Designing a minibinder for Bos d 2

A tyrosine sits in a surface loop of the cattle allergen Bos d 2, offering both an aromatic ring and a hydroxyl group. The surrounding site combines a phenylalanine, several leucines and a scattering of acidic side chains. Here an 83-residue helical minibinder is varied against that surface, with each mutant made from the best design so far, called the parent sequence. All structures and binding effects described here are predicted by computer, and none is measured in a laboratory.

Target sequence: QETPAEIDPSKIPGEWRIIYAAADNKDKIVEGGPLRNYYRRIECINDCESLSITFYLKDQGTCLLLTEVAKRQEGYVYVLEFYGTNTLEVIHVSENMLVTYVENYDGERITKMTEGLAKGTSFTPEELEKYQQLNSERGVPNENIENLIKTDNCPP

Starting binder: VKEELERLLRETLRASGPIDEERARRDLAFIVANADNPDVPEQELLSAIIRFLTRLGLNEATFERRLKRLREALEAVRREAAR

Folding the sequences together gives this model.
Amino acid sequence: QETPAEIDPSKIPGEWRIIYAAADNKDKIVEGGPLRNYYRRIECINDCESLSITFYLKDQGTCLLLTEVAKRQEGYVYVLEFYGTNTLEVIHVSENMLVTYVENYDGERITKMTEGLAKGTSFTPEELEKYQQLNSERGVPNENIENLIKTDNCPP
Amino acid sequence: VKEELERLLRETLRASGPIDEERARRDLAFIVANADNPDVPEQELLSAIIRFLTRLGLNEATFERRLKRLREALEAVRREAAR
């Protein structure tokens, strides 16, 4: 079993862009989907007991900026209310890459998804390979990867 | 038309089981107070409508239906205020 002890919380806050997302219910993350969100920043509140997450969503093509607060439950699992109830777990973080695993309950369905974030606008081949490995480990289909950075035309 | 927007917001709040009622009411108040205010960009009001709806634990179909109605009501208020 892989160890989860590799999370360095000092690397979680910062400016982040979402490069890829993947979900078992792909309709949640395709263009127009409710969980297709373009990250801008993550801030730690009270020594990362909460995360302030700033991101855009698109409403009929218009970028709308939102900030939501996720509260730490245990380890690096956070709870957030957004289009339902979410648990968001930080499952990988390095200097230039951050991957979340999210379970969203929208009142009817549970969606398992991952979000691959970068400091820049792309993953290296090694980072993409790591992202795909993490998807497989969490049972999120790699064939459902969406290229979010390609449609991130929202302001800085 | 502002009364209709407010009615729709209150109806939506009442008809749902809000996850965070305090924050939903705060967003509702902001929207009502500023719907016809030309100094507040429409994008801020749309963001507030979406925040309001995300506090209500709605399924996706209901969320989209309410968002559509609220967006239309807001646009009507903004058109009237711009005359």

In the starting model, the binder's helix 3 lies against the target's Leu57, Leu64 and Phe82. Helix 4 reaches the loop tyrosine, Tyr83, and forms salt bridges with the target's Lys28 and Asp59.

1. Swapping isoleucine 19 to asparagine and arginine 71 to threonine is predicted to be severely damaging. In the parent sequence, loop residue Ile19 rests against the target's Glu81, while Arg71 on helix 4 pairs with target Asp59 and hydrogen-bonds to Gln60. The mutant cannot be placed reliably, perhaps because short, uncharged threonine cannot replace that salt bridge.

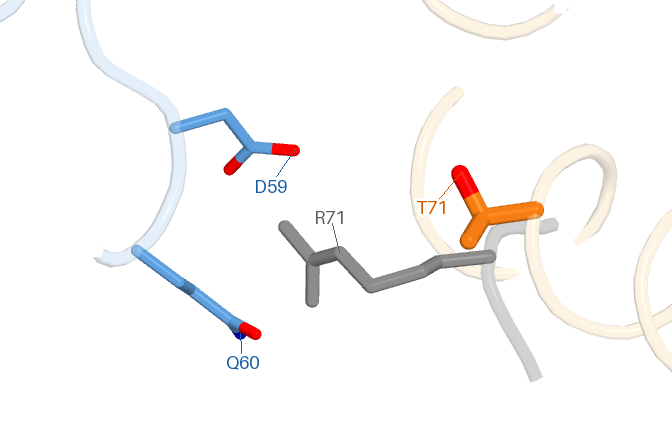
Arginine 71 to threonine, with the old side chain in gray, the new one in orange and target Asp59 and Gln60 in blue. Here and below, any dashes link polar atoms that lie close in one sampled model; the text goes by what most predictions agree on, which may be fewer bonds.

2. With arginine 14 to alanine, isoleucine 50 to tyrosine and leucine 67 to tyrosine, the modelled interface improves slightly. On helix 3, position 50 keeps its contact with target Leu57 and trades Asp59 for Phe82. On helix 4, Tyr67 hydrogen-bonds to Asp59, which leucine only grazed, a plausible source of the gain. Position 14 on helix 1 makes no lasting contact either way. All three swaps are carried forward.

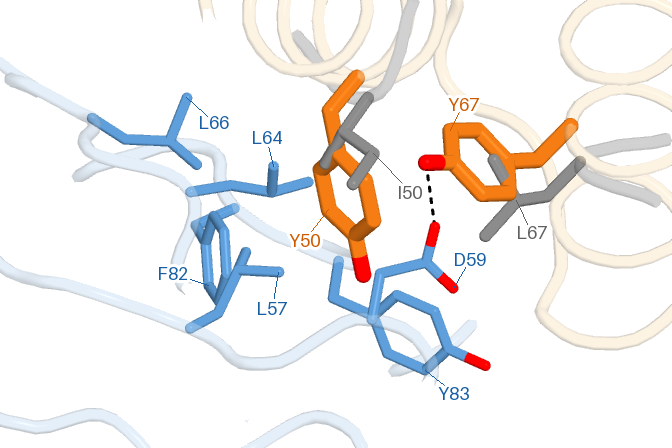
Isoleucine 50 and leucine 67 to tyrosine, with target Leu57, Asp59 and Phe82.

3. Changing arginine 55 to tyrosine, glutamate 60 to valine and glutamate 64 to serine is predicted to be neutral, so the parent sequence stays. Salt bridges to the target's Glu68 and Lys28 disappear, as do hydrogen bonds to Tyr83. In possible compensation, Val60 on helix 4 sits against target Tyr83 and Asp106 without bringing a negative charge near the aspartate.

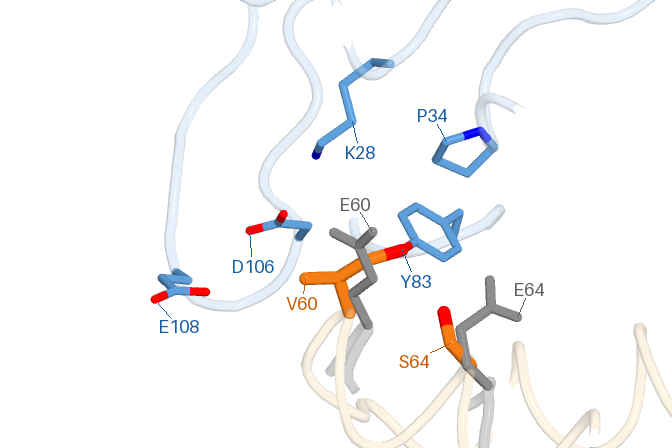
Glutamate 60 to valine and glutamate 64 to serine, with target Lys28, Tyr83 and Asp106.

4. A mutant combining aspartate 27 to isoleucine, glutamine 43 to glutamate and tyrosine 50 to histidine underperforms badly in silico. Asp27 on helix 2 has no stable contact to lose, but the parent's Gln43 touches target Thr62 and Leu64, and its Tyr50 meets Leu57 and Phe82. Added charge and polarity beside this greasy patch may explain why no dependable binding arrangement emerges.

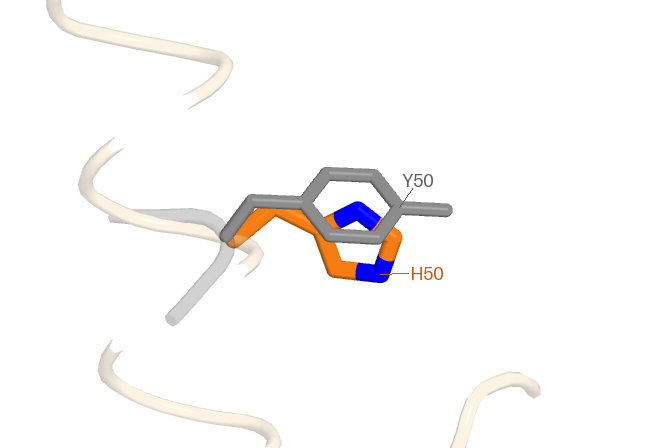
Tyrosine 50 to histidine, with the old binder overlaid on the new pose and no target residue near enough to draw.

5. Serine 47 to tyrosine, arginine 55 to histidine and arginine 71 to leucine are together predicted to be strongly deleterious. The original side chains supply a hydrogen bond to the backbone of target Leu65 and salt bridges to Glu68 and Asp59, respectively. The binder's placement becomes uncertain, plausibly because so many polar anchors go at once.

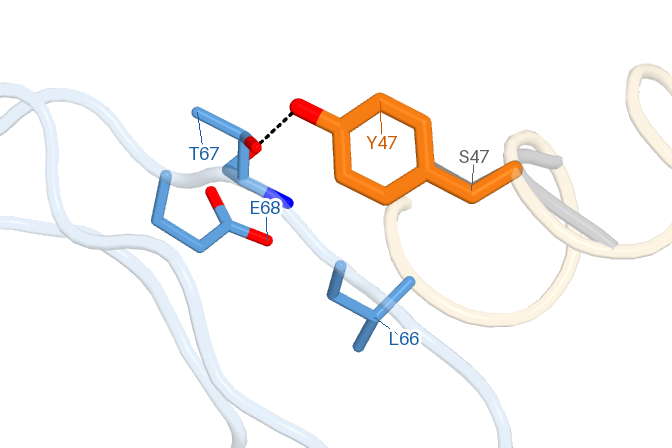
Serine 47 to tyrosine, overlaid on the new pose, with target Leu66, Thr67 and Glu68.

6. After swapping isoleucine 19 to asparagine and tyrosine 50 to leucine, the modelled interface improves greatly. Leu50 gives up the target's Phe82 and nestles among Leu57, Leu64 and Leu66, while Asn19 only brushes Glu81. A better fit within the leucine cluster is the likelier explanation, although neither swap is tested alone. This becomes the parent sequence.

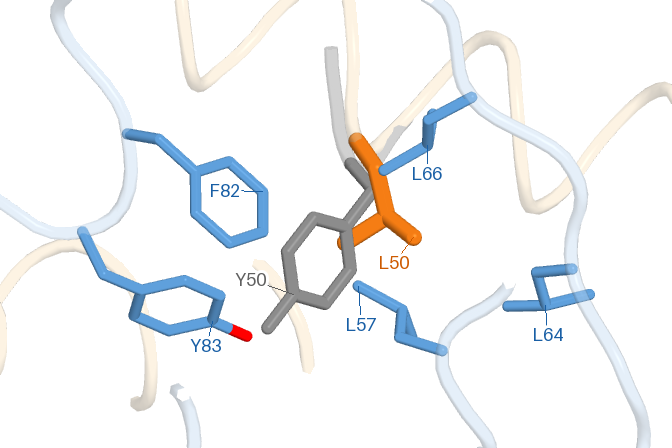
Tyrosine 50 to leucine, with target Leu57, Leu64, Leu66 and Phe82.

7. Glutamate 60 to isoleucine, phenylalanine 63 to tyrosine and glutamate 64 to arginine are predicted to be highly damaging as a set. In the parent sequence, all three helix 4 residues touch target Tyr83, and Glu60 also pairs with Lys28. Reshaping this whole face leaves no trustworthy model of the complex, so the responsible swap is unclear.

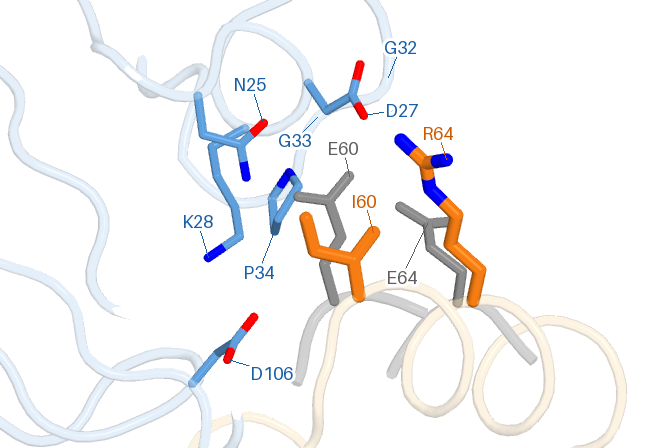
Glutamate 60 to isoleucine and glutamate 64 to arginine, overlaid on the new pose, with target Lys28, Pro34 and Asp106.

8. With asparagine 59 to arginine and glutamate 60 to methionine, the modelled interface deteriorates sharply. Loop position 59 loses its faint contact with target Asp106 and Gly107. Met60 still touches the target's Pro34, Tyr83 and Asp106, but the Lys28 salt bridge and a backbone hydrogen bond to Asp106 are gone. Binder Arg71 also releases target Gln60, and these polar losses may add up.

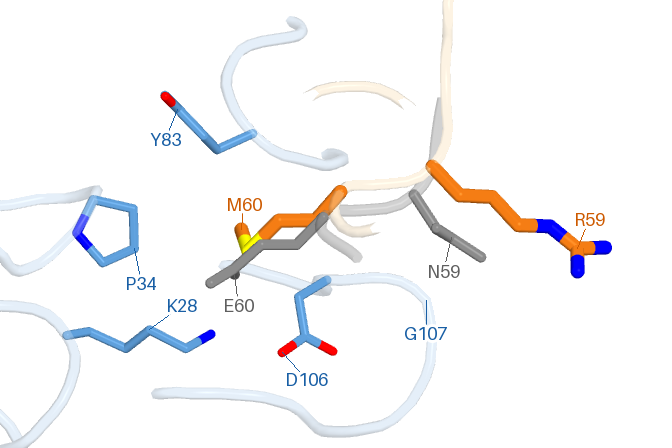
Asparagine 59 to arginine and glutamate 60 to methionine, with target Lys28, Tyr83 and Asp106.

9. Pairing asparagine 59 to glutamate with arginine 71 to asparagine is predicted to be very deleterious, and the binder finds no convincing position. Asparagine cannot reproduce Arg71's salt bridge to target Asp59, and Glu59 may be repelled by the target's nearby Asp106.

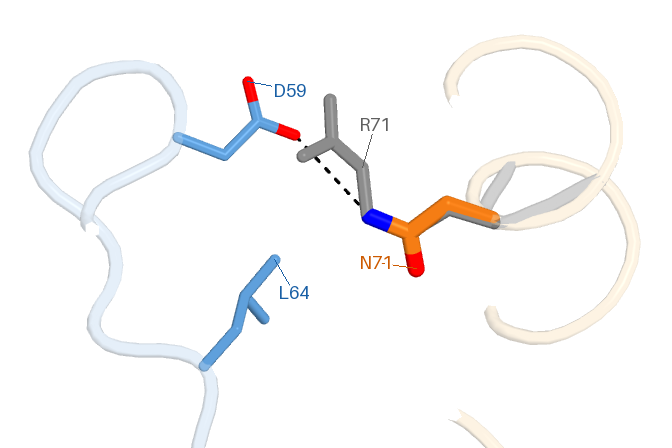
Arginine 71 to asparagine, overlaid on the new pose, with target Asp59 and Leu64.

10. Converting leucine 50, arginine 55 and glutamate 60 all to phenylalanine gives a mutant that underperforms heavily in silico. Phe50 gains the target's Phe82 and Tyr83 but leaves Leu64, while positions 55 and 60 lose their salt bridges to Glu68 and Lys28. Binder Arg23 picks up Glu68 instead, so the contacts only partly explain the drop.

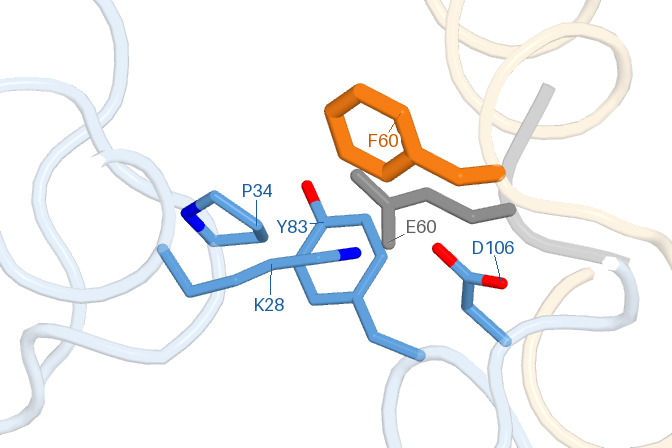
Glutamate 60 to phenylalanine, with target Lys28, Pro34, Tyr83 and Asp106.

11. The combination of asparagine 19 to isoleucine, threonine 54 to alanine and phenylalanine 63 to tyrosine is predicted to be severely damaging. Position 54 on helix 3 moves from target Glu81 to Phe82 and Tyr83, forming backbone hydrogen bonds with that loop. Ile19 meets target Gly84, and Tyr63 hydrogen-bonds to Tyr83. However, Leu50 loses target Leu66 and Glu60 loses Lys28, suggesting that the binder shifts at the expense of established contacts.

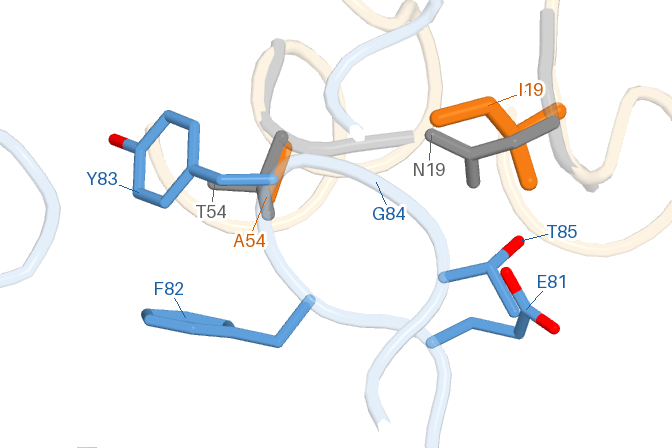
Threonine 54 to alanine and asparagine 19 to isoleucine, overlaid on the new pose, with target Glu81 through Thr85.

12. Swapping asparagine 19 to arginine, serine 47 to glutamine and glutamate 60 to valine is predicted to be slightly advantageous. Arg19 forms a salt bridge with target Glu81, and Gln47 keeps the hydrogen bond to Leu65's backbone while leaning on Leu64 and Leu65. Val60 sacrifices the pairing with target Lys28 but removes a like charge beside Asp106. Better charge matching may account for the gain, and all three swaps are kept.

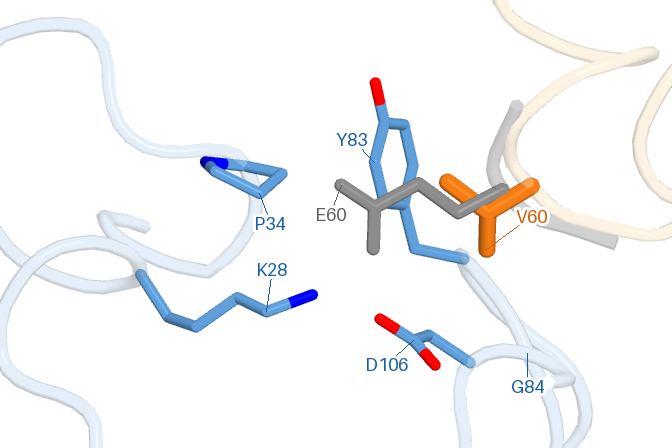
Glutamate 60 to valine, with target Lys28, Tyr83 and Asp106.

13. A mutant with glutamine 47 to serine and phenylalanine 63 to tyrosine outperforms the parent sequence in silico and replaces it. Ser47 touches less of the target but preserves the bond to Leu65's backbone, while binder Gln43 lets go of Cys63 and Leu64. Tyr63 settles against target Tyr83, where the parent's Phe63 no longer holds a contact. That may help, though the same swap appears in mutants 7 and 11, so any benefit seems to depend on context.

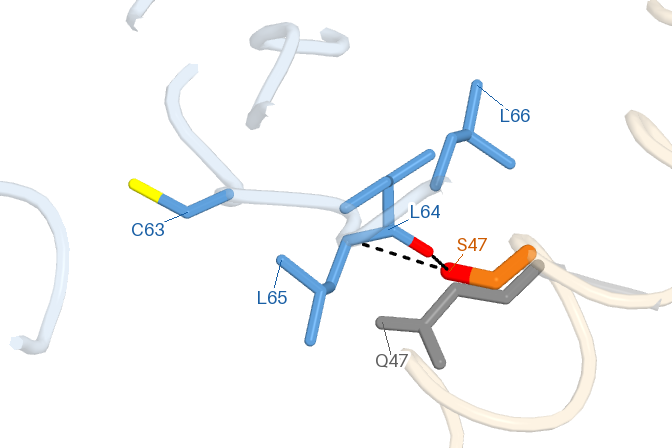
Glutamine 47 to serine, with target Cys63 through Leu66.

14. With serine 47 to arginine and glutamate 64 to arginine, the modelled interface deteriorates, and the binder sits differently. Arg47 touches target Leu64 instead of bonding to Leu65's backbone, and position 64 leaves Tyr83 for the backbone of Gly32. The long arginines appear unable to maintain the original hydrogen bonds, and neither is kept.

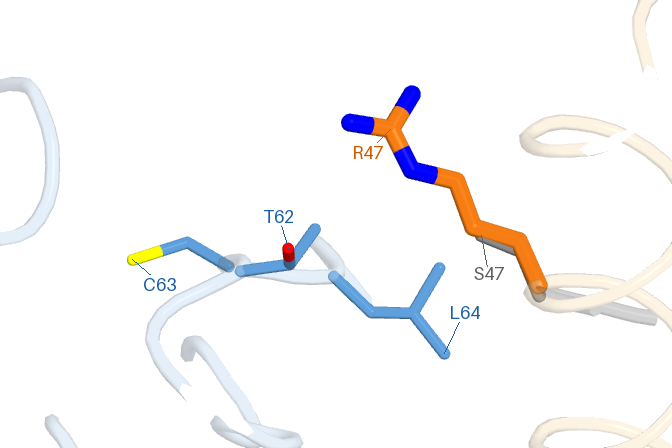
Serine 47 to arginine, overlaid on the new pose, with target Thr62, Cys63 and Leu64.

Mutant 13 is the best design overall, with a confidently modelled interface that far outperforms the start in silico.

Final sequence: VKEELERLLRETLAASGPRDEERARRDLAFIVANADNPDVPEQELLSAILRFLTRLGLNVATYERRYKRLREALEAVRREAAR

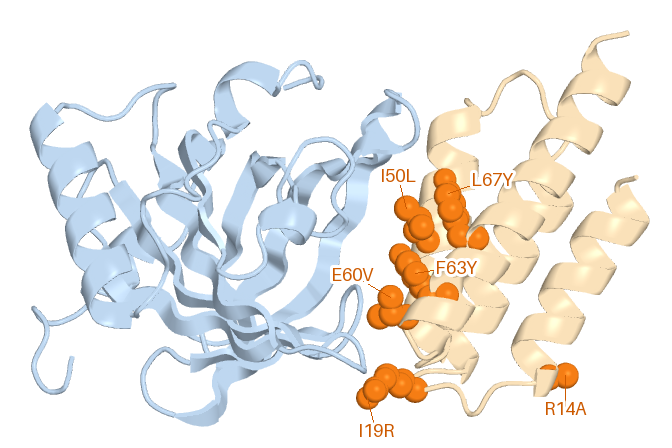
The final complex, with the target in pale blue, the binder in pale orange and side chains that differ from the start as orange spheres.

The predictions favor a binder that meets this target's leucines with leucines and its acids with arginines, although grouped swaps make each assignment an inference. On helix 3, Leu46 and Leu50 cover the target's Leu64, Leu57 and Leu66, Ser47 hydrogen-bonds to the backbone of Leu65, and Thr54 rests on Glu81. Binder Arg19, Arg55 and Arg71 pair with target Glu81, Glu68 and Asp59, with Tyr67 adding a hydrogen bond to Asp59. Around the target's Tyr83, the favored set is a compact Val60, an aromatic Tyr63 and a hydrogen-bonding Glu64.

The models argue most consistently against replacing Arg71, since every mutant lacking it loses a reliable placement, whereas losing Arg55 is tolerated in one combination. They also disfavor combinations with a ring in place of Leu50, tyrosine or arginine at 47, arginine at 64, or a hydrophobic side chain larger than valine at 60.